# A minibinder against a putative pterin-4-alpha-carbinolamine dehydratase

A phenylalanine juts from a helix of our target, a putative bacterial pterin-4-alpha-carbinolamine dehydratase. Nearby runs a strand with backbone groups available for hydrogen bonding. A 65-residue minibinder covers both features.

Target sequence: MPGRGKRAKAPAKAKAGKSTSGLTGWNKVSGRDAIAKTFVFPDFNQAFSFMGRVAMEAERLGHHPEWRNDYNRVEVTLTTHKVGRVTSRDIAFAKIIDQLAGLA

Starting binder: QSIDEKIAAFLKKNKAIYKLLKKTKGIEMSKDMDRLFEKILNTDLEKSPKINRELYREYERIISQ

Modelled complex:
């Protein structure tokens, strides 16, 4: 459901799926060795703030997601491009991203 | 804190986030938001309160669809 620009503070809503490597809400991507999760926020401002926090961690870690923002939604896909598969780096980053989503 | 100052502060904060996102590669935003942020990047936010109000109005229109 797209956001209406409301300024209510609420936790991000994540679309549930099968767990991978102890993660909640991250799904295997069909046809790829990658995991993905969609985060839904109350409004764009919270989604954008979340994206900024993820970007800072991506720079620090030297590991970057594939991601798309559509208003209050952020779709995040993780894989290790050098080897073309999900690695422990992706799993660790997914956990960090989940924590950052709770701060939104 | 005037309305114009609040708008400028809001636009400055989001401009900084946008620059960081563009630096980290791999992000795809809605076309409407990309166009808006490109306008924000090309605006002197300190000296353009009328333009800032127009940018903020566009922002609200996009997020309320």
């Amino acid at each position: 459901m797209p956001g209406r620009g409301k300024r209510a503070k609420a936790p991000a809503k994540a679309k549930a799926g099968k767990s991978t490597s102890g993660l909640t809400g991250w799904n295997k991507v069909s046809g790829r060795d990658a995991i993905a999760k969609t985060f839904v926020f109350p409004d764009f401002n919270q989604a954008f703030s979340f994206m900024g926090r993820v970007a800072m961690e991506a720079e620090r870690l030297g590991h970057h997601p594939e991601w798309r923002n559509d208003y209050n939604r952020v779709e995040v896909t993780l894989t290790t491009h050098k080897v073309g598969r999900v690695t422990s780096r992706d799993i660790a980053f997914a956990k960090i991203i989940d924590q950052l989503a709770g701060l939104a | 804190q005037s309305i114009d100052e609040k708008i400028a502060a809001f636009l400055k904060k989001n401009k900084a986030i946008y620059k960081l996102l563009k630096k980290t590669k791999g992000i795809e935003m809605s076309k409407d938001m990309d166009r808006l942020f490109e306008k924000i990047l090309n605006t002197d936010l300190e000296k353009s309160p009328k333009i800032n109000r127009e940018l903020y109005r566009e922002y609200e229109r996009i997020i309320s669809q």

All structures and changes in binding described here are predicted, not measured.

That phenylalanine is target F48, and binder N14, I17, Y18, L21, M29 and F37 gather around it. Binder M33, F37, Y59 and I63 cover target F44, while the backbone of binder E28 pairs with target W67 and N69 in the strand. Each variant is made from, and compared with, the baseline: the best design so far.

## Around target F44 and F48

The Y59→F variant, altered in the binder's third helix, is predicted to lose affinity. Y59 rests against target F44, whereas the variant cannot be placed reliably on the target. Phenylalanine keeps the ring and drops only the hydroxyl, which suggests that this polar group is useful.

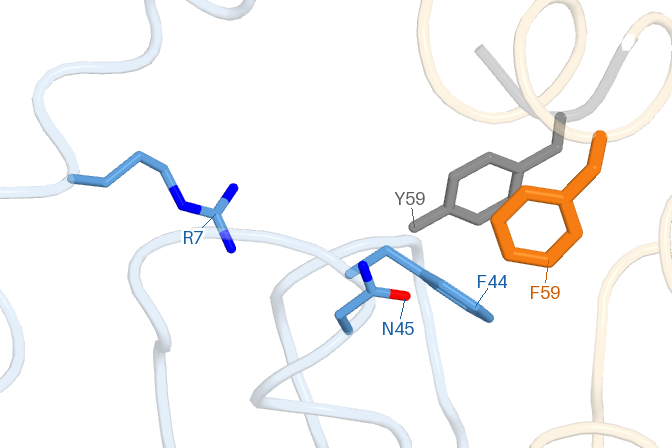
Y59→F near target F44 and N45, with the old side chain gray, the new one orange and target residues blue. Throughout, dashed lines are the polar contacts of just the one model drawn; a bond that most other predictions lack is treated as absent in the text.

For I17→L with E60→L, the computed verdict is unfavorable. Binder I17, in the first helix, touches target F48, while E60, in the third, has no lasting target contact. No dependable pose emerges. Leucine's different branching may fit poorly beside F48, but either mutation could be responsible.

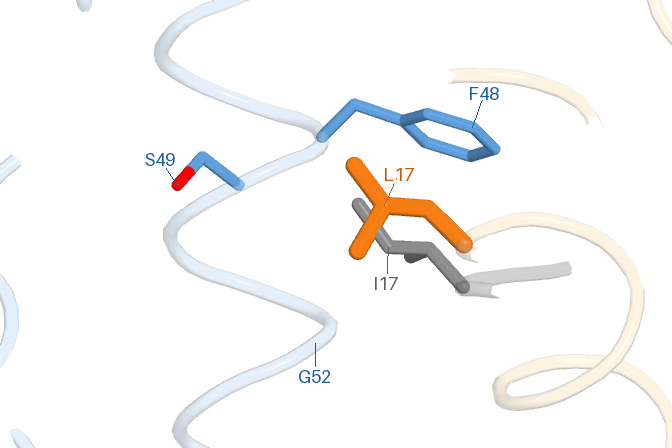
I17→L beside target F48, S49 and G52.

M29→Q, in the loop after the first helix, likely makes a poorer binder, according to the prediction. M29 lies against target F48, and with glutamine the binding geometry is uncertain. A polar amide is plausibly a poor substitute for a flexible, greasy side chain beside that ring.

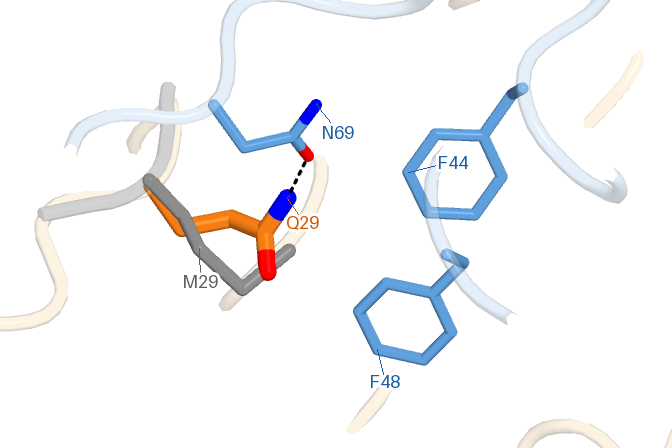
M29→Q with target F44, F48 and N69.

If Y56→S and S64→E are built into the third helix, the target is expected to find the binder a looser partner. Neither original residue holds a steady target contact, and the variant has no trustworthy pose, so contacts do not explain this loss.

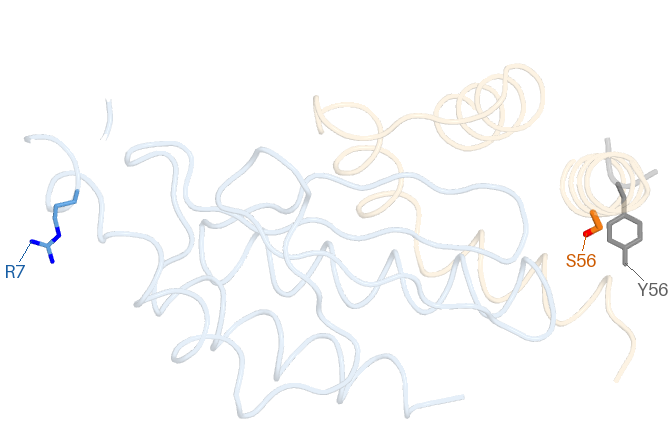
Y56→S with target R7.

With L21→Y and K25→N, predicted binding goes down sharply. Binder L21, in the first helix, nestles among target F48, M51 and W67, while loop residue K25 only grazes target H64, P65 and W67. The variant finds no convincing placement. Tyrosine may crowd the hydrophobic recess, although the two effects cannot be separated.

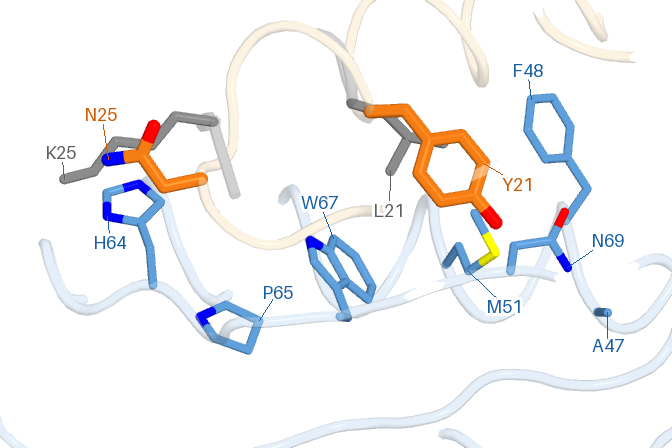
L21→Y and K25→N laid onto the earlier pose, near target F48, M51, H64 and W67.

The F37→S variant is predicted to lose a great deal of affinity. From the binder's second helix, F37 bridges target F44 and F48; with serine, no reliable complex is obtained. A small polar side chain presumably leaves a gap between those rings.

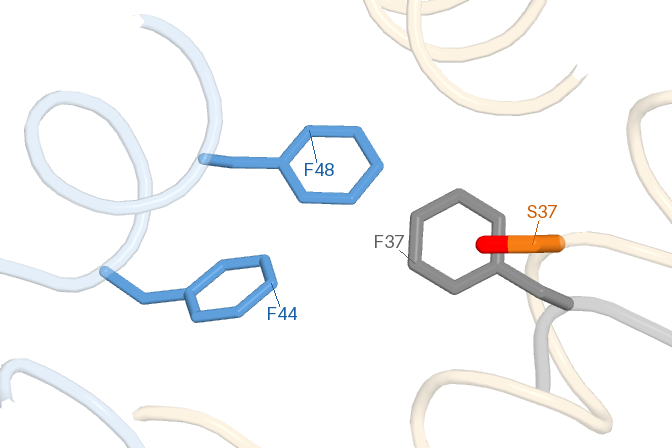
F37→S opposite target F44 and F48.

## Target Y71 and the interface rim

For Q65→N, at the binder's C-terminus, the computed verdict is neutral. Glutamine hydrogen-bonds to target Y71, which the shorter asparagine hardly reaches, so this bond seems to contribute little. The starting design remains the baseline.

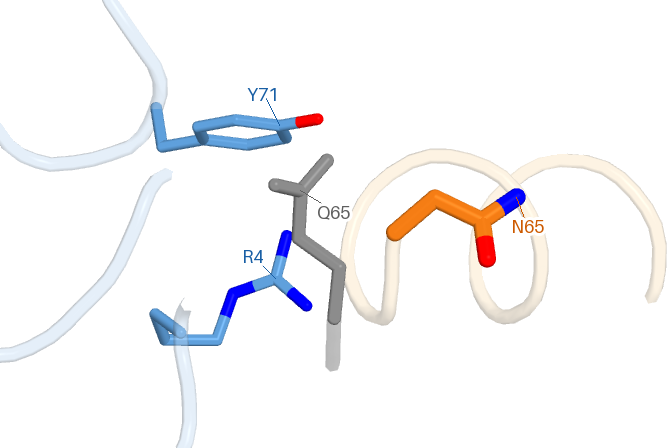
Q65→N near target R4 and Y71.

S30→P, in the binder's loop, gives a better predicted binder and joins the baseline. Serine merely brushes target N69, whereas proline sits against N69, D70 and Y71. Binder D32 also gains packing and a hydrogen bond with Y71, although binder G26 loses its backbone bond to target W67. Proline's ring may both supply contact surface and hold the loop in a suitable shape.

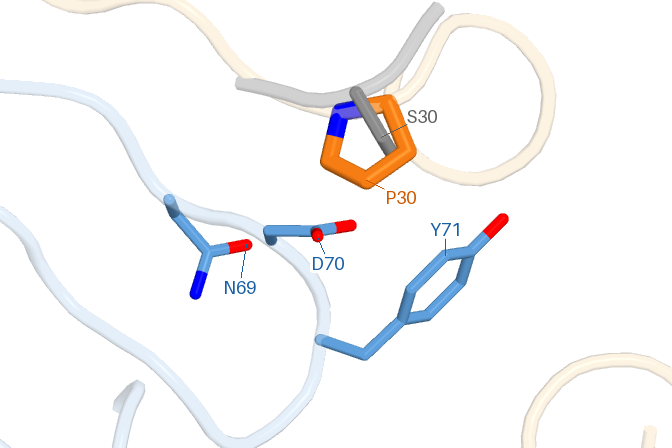
S30→P alongside target N69, D70 and Y71.

With M33→R in its second helix, the binder is expected to be a much looser partner. Arginine touches target F44 and Y71 just as methionine does, but binder D32 loses its hold on Y71. New contacts, including a hydrogen bond from binder Y59 to target N45, do not compensate. Partly burying a charge here may be costly.

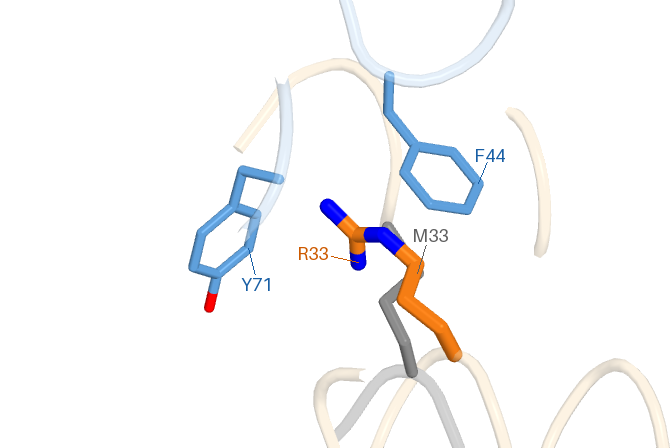
M33→R with target F44 and Y71.

With K13→E, predicted binding stays put, and the mutation is not kept. Neither side chain at this first-helix position engages the target steadily, which may be why reversing the charge is tolerated.

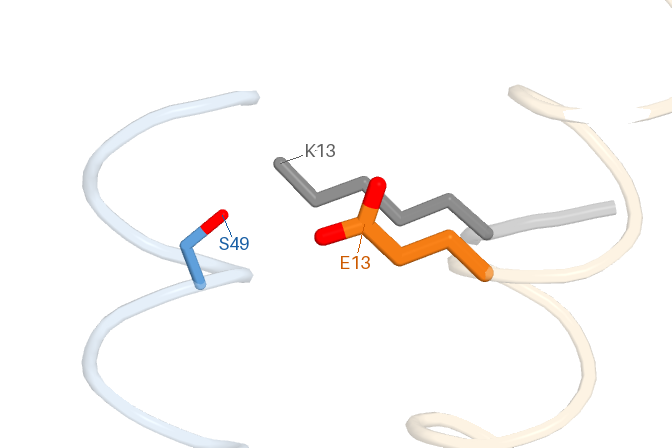
K13→E near target S49.

## Along the target strand

The G26→Y variant is predicted to gain substantial affinity and becomes the baseline. Glycine in this binder loop scarcely meets target W67. Tyrosine lies against target E66 and H81, and the backbone hydrogen bond to W67 returns. The ring probably covers surface that glycine cannot reach while steadying the pairing with the strand.

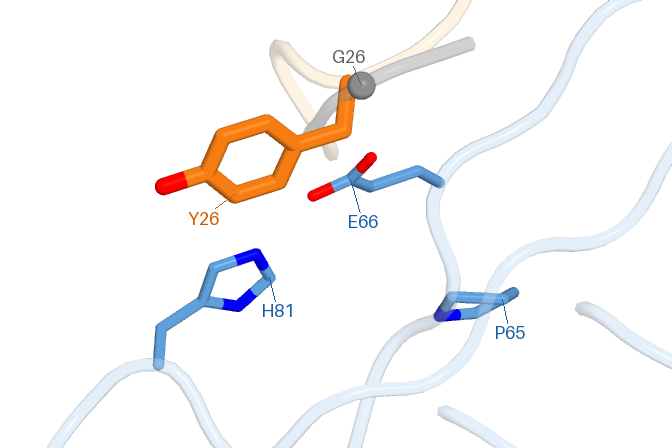
G26→Y near target P65, E66 and H81, with the old binder laid onto the new pose.

For P30→Y, the computed verdict is strongly unfavorable. Proline fits against target N69 and Y71, but the tyrosine variant has no credible pose. The larger ring may not fit, and proline's restraint on the backbone is gone.

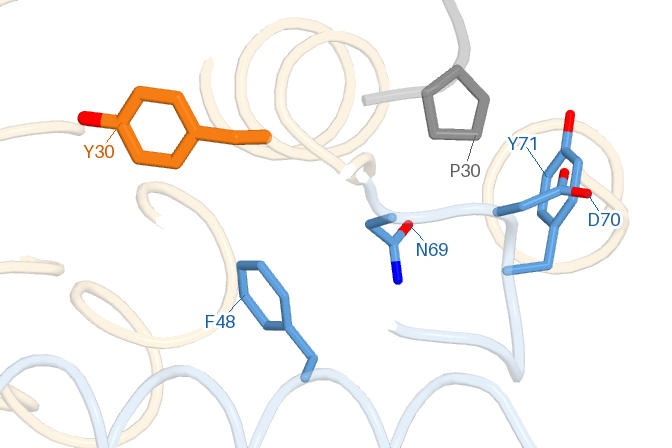
P30→Y laid onto the earlier pose, beside target N69, D70 and Y71.

## Across the target's helix and strand

N14→L with I27→F gives a poorer predicted binder. Position 14, in the binder's first helix, still touches target F48, and loop position 27 still touches target W67. Binder Y18 loses contact with F48, while binder T24 gains a hydrogen bond to W67. These shifts offer no clear explanation.

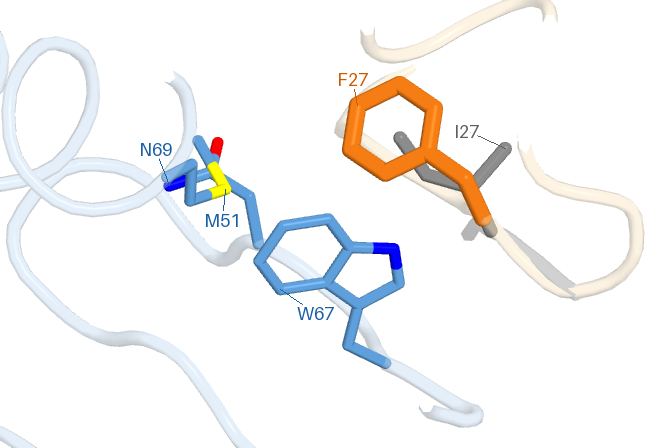
I27→F with target M51, W67 and N69.

If N14→W and I27→F are introduced, the target is expected to find the binder a tighter partner, and both enter the baseline. W14 keeps the contact with target F48 and extends to N45, while F27 meets target M51 as well as W67. Binder K23 settles against target E59, though binder E28 loses a salt bridge to target R68.

This variant differs from the previous one only at position 14, so tryptophan outperforms leucine there, perhaps because its broad ring covers more of the target helix. The separate contribution of F27 remains unknown.

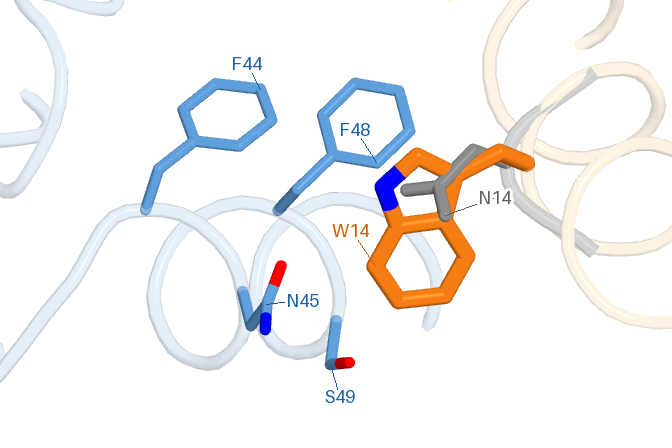
N14→W beside target F44, N45, F48 and S49.

With F37→V, predicted binding falls steeply. Phenylalanine spans target F44 and F48, while valine keeps no steady contact with either. Since serine also fares badly, the position appears to need size and reach as well as hydrophobicity.

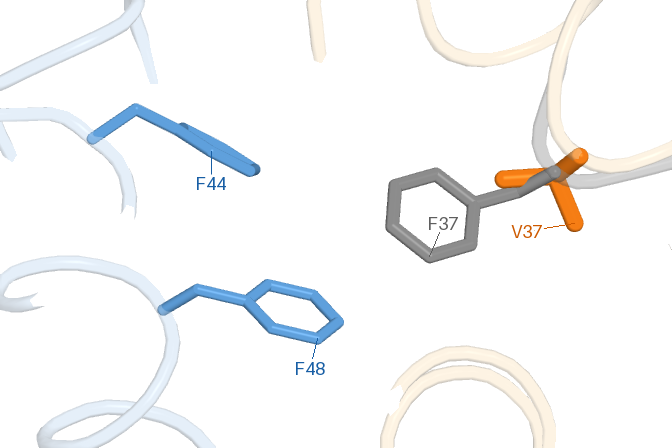
F37→V opposite target F44 and F48.

The P30→V variant is predicted to lose much affinity. Proline's fit against target N69, D70 and Y71 gives way to an uncertain pose. Valine is nonpolar and similar in size, so proline's advantage over serine, tyrosine and valine plausibly comes from its cyclic shape and restricted backbone.

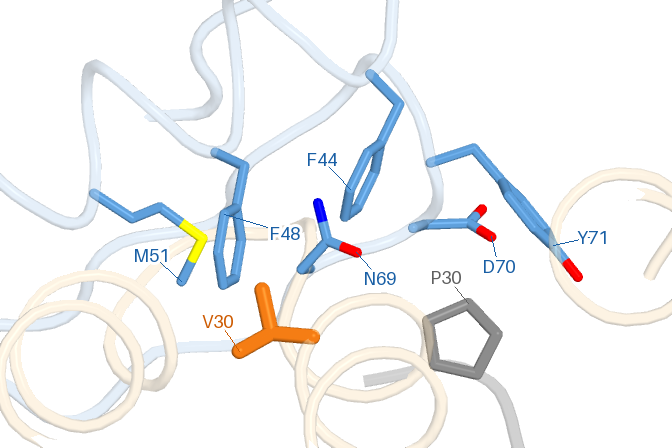
P30→V laid onto the earlier pose, near target N69, D70 and Y71.

For W14→L with E46→D, the computed verdict is strongly unfavorable. Leucine retains target F48 but gives up N45, and binder L20 and K23 no longer lean on target E59. Binder loop position 46 has no lasting target contact in either form. The lost tryptophan is the likelier cause, though it is not isolated here.

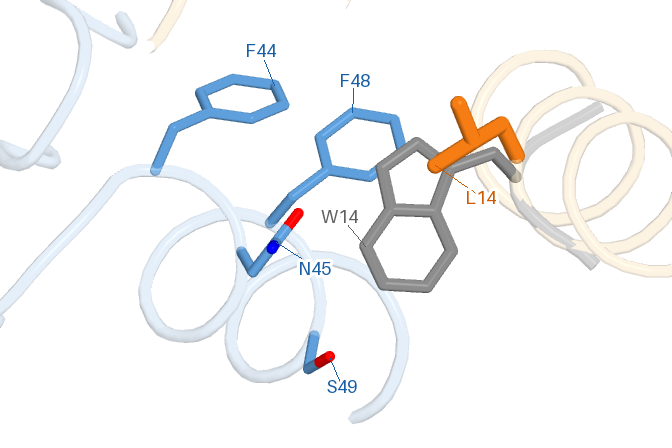
W14→L with target F44, N45, F48 and S49.

W14→L with I17→V gives a far poorer predicted binder. Both smaller side chains still touch target F48, but they lose target N45 and G52, respectively. The salt bridge from binder K23 to target E59 also disappears. Reduced coverage of the target helix may explain the pair's effect.

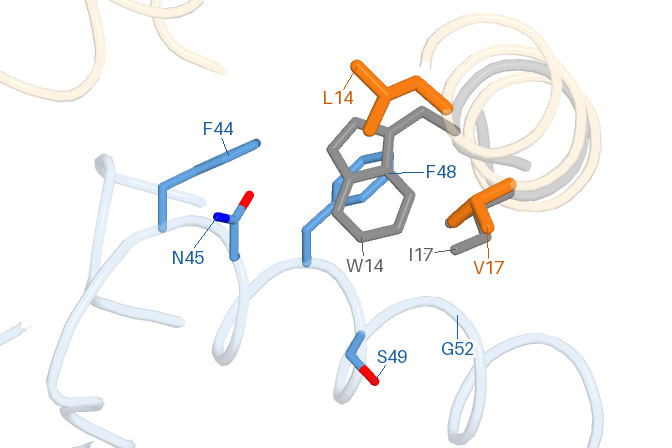
W14→L and I17→V facing target N45, F48 and G52.

With W14→G and Y26→K, the binder is expected to be a much looser partner. Glycine loses target N45 and only skims F48. Lysine preserves the contact with target E66 and the backbone bond to W67, but misses H81. Both mutations remove aromatic surface, and their shares of the loss are unknown.

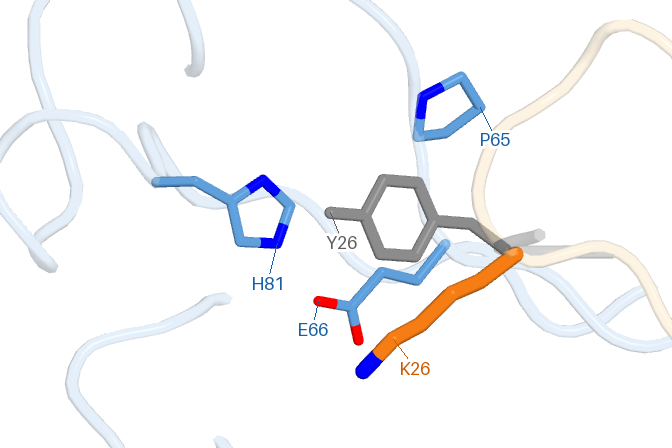
Y26→K near target P65, E66 and H81.

## The whole interface

The best design carries N14→W, G26→Y, I27→F and S30→P. Its predicted binding is far better than that of the starting design, and its interface is modelled with confidence.

Final binder: QSIDEKIAAFLKKWKAIYKLLKKTKYFEMPKDMDRLFEKILNTDLEKSPKINRELYREYERIISQ

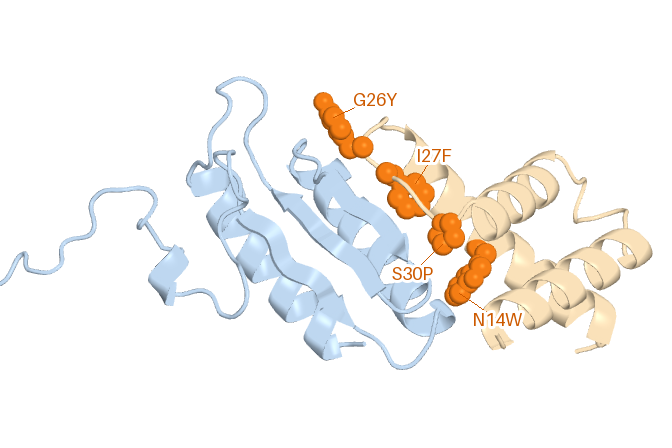
The final complex, with the target pale blue, the binder pale orange and side chains that differ from the start as orange spheres.

Over the target's helical surface, the predictions favor broad hydrophobic coverage: binder F37 bridging target F44 and F48, tryptophan at 14 reaching N45, and methionines at 29 and 33. Tyrosine is preferred to phenylalanine at 59, where it hydrogen-bonds to target N45 in the final model. Binder I17, L21 and F27 complete this surface, although none is tested alone.

Along the target strand, they favor a loop that pairs its backbone through positions 26 and 28, with tyrosine at 26 against target E66 and H81, and proline at 30 against target N69 through Y71.

The predictions argue against shrinking binder W14 or F37, replacing P30, or putting a polar amide at 29 or a positive charge at 33. Binder positions 13 and 65 tolerate the mutations tried.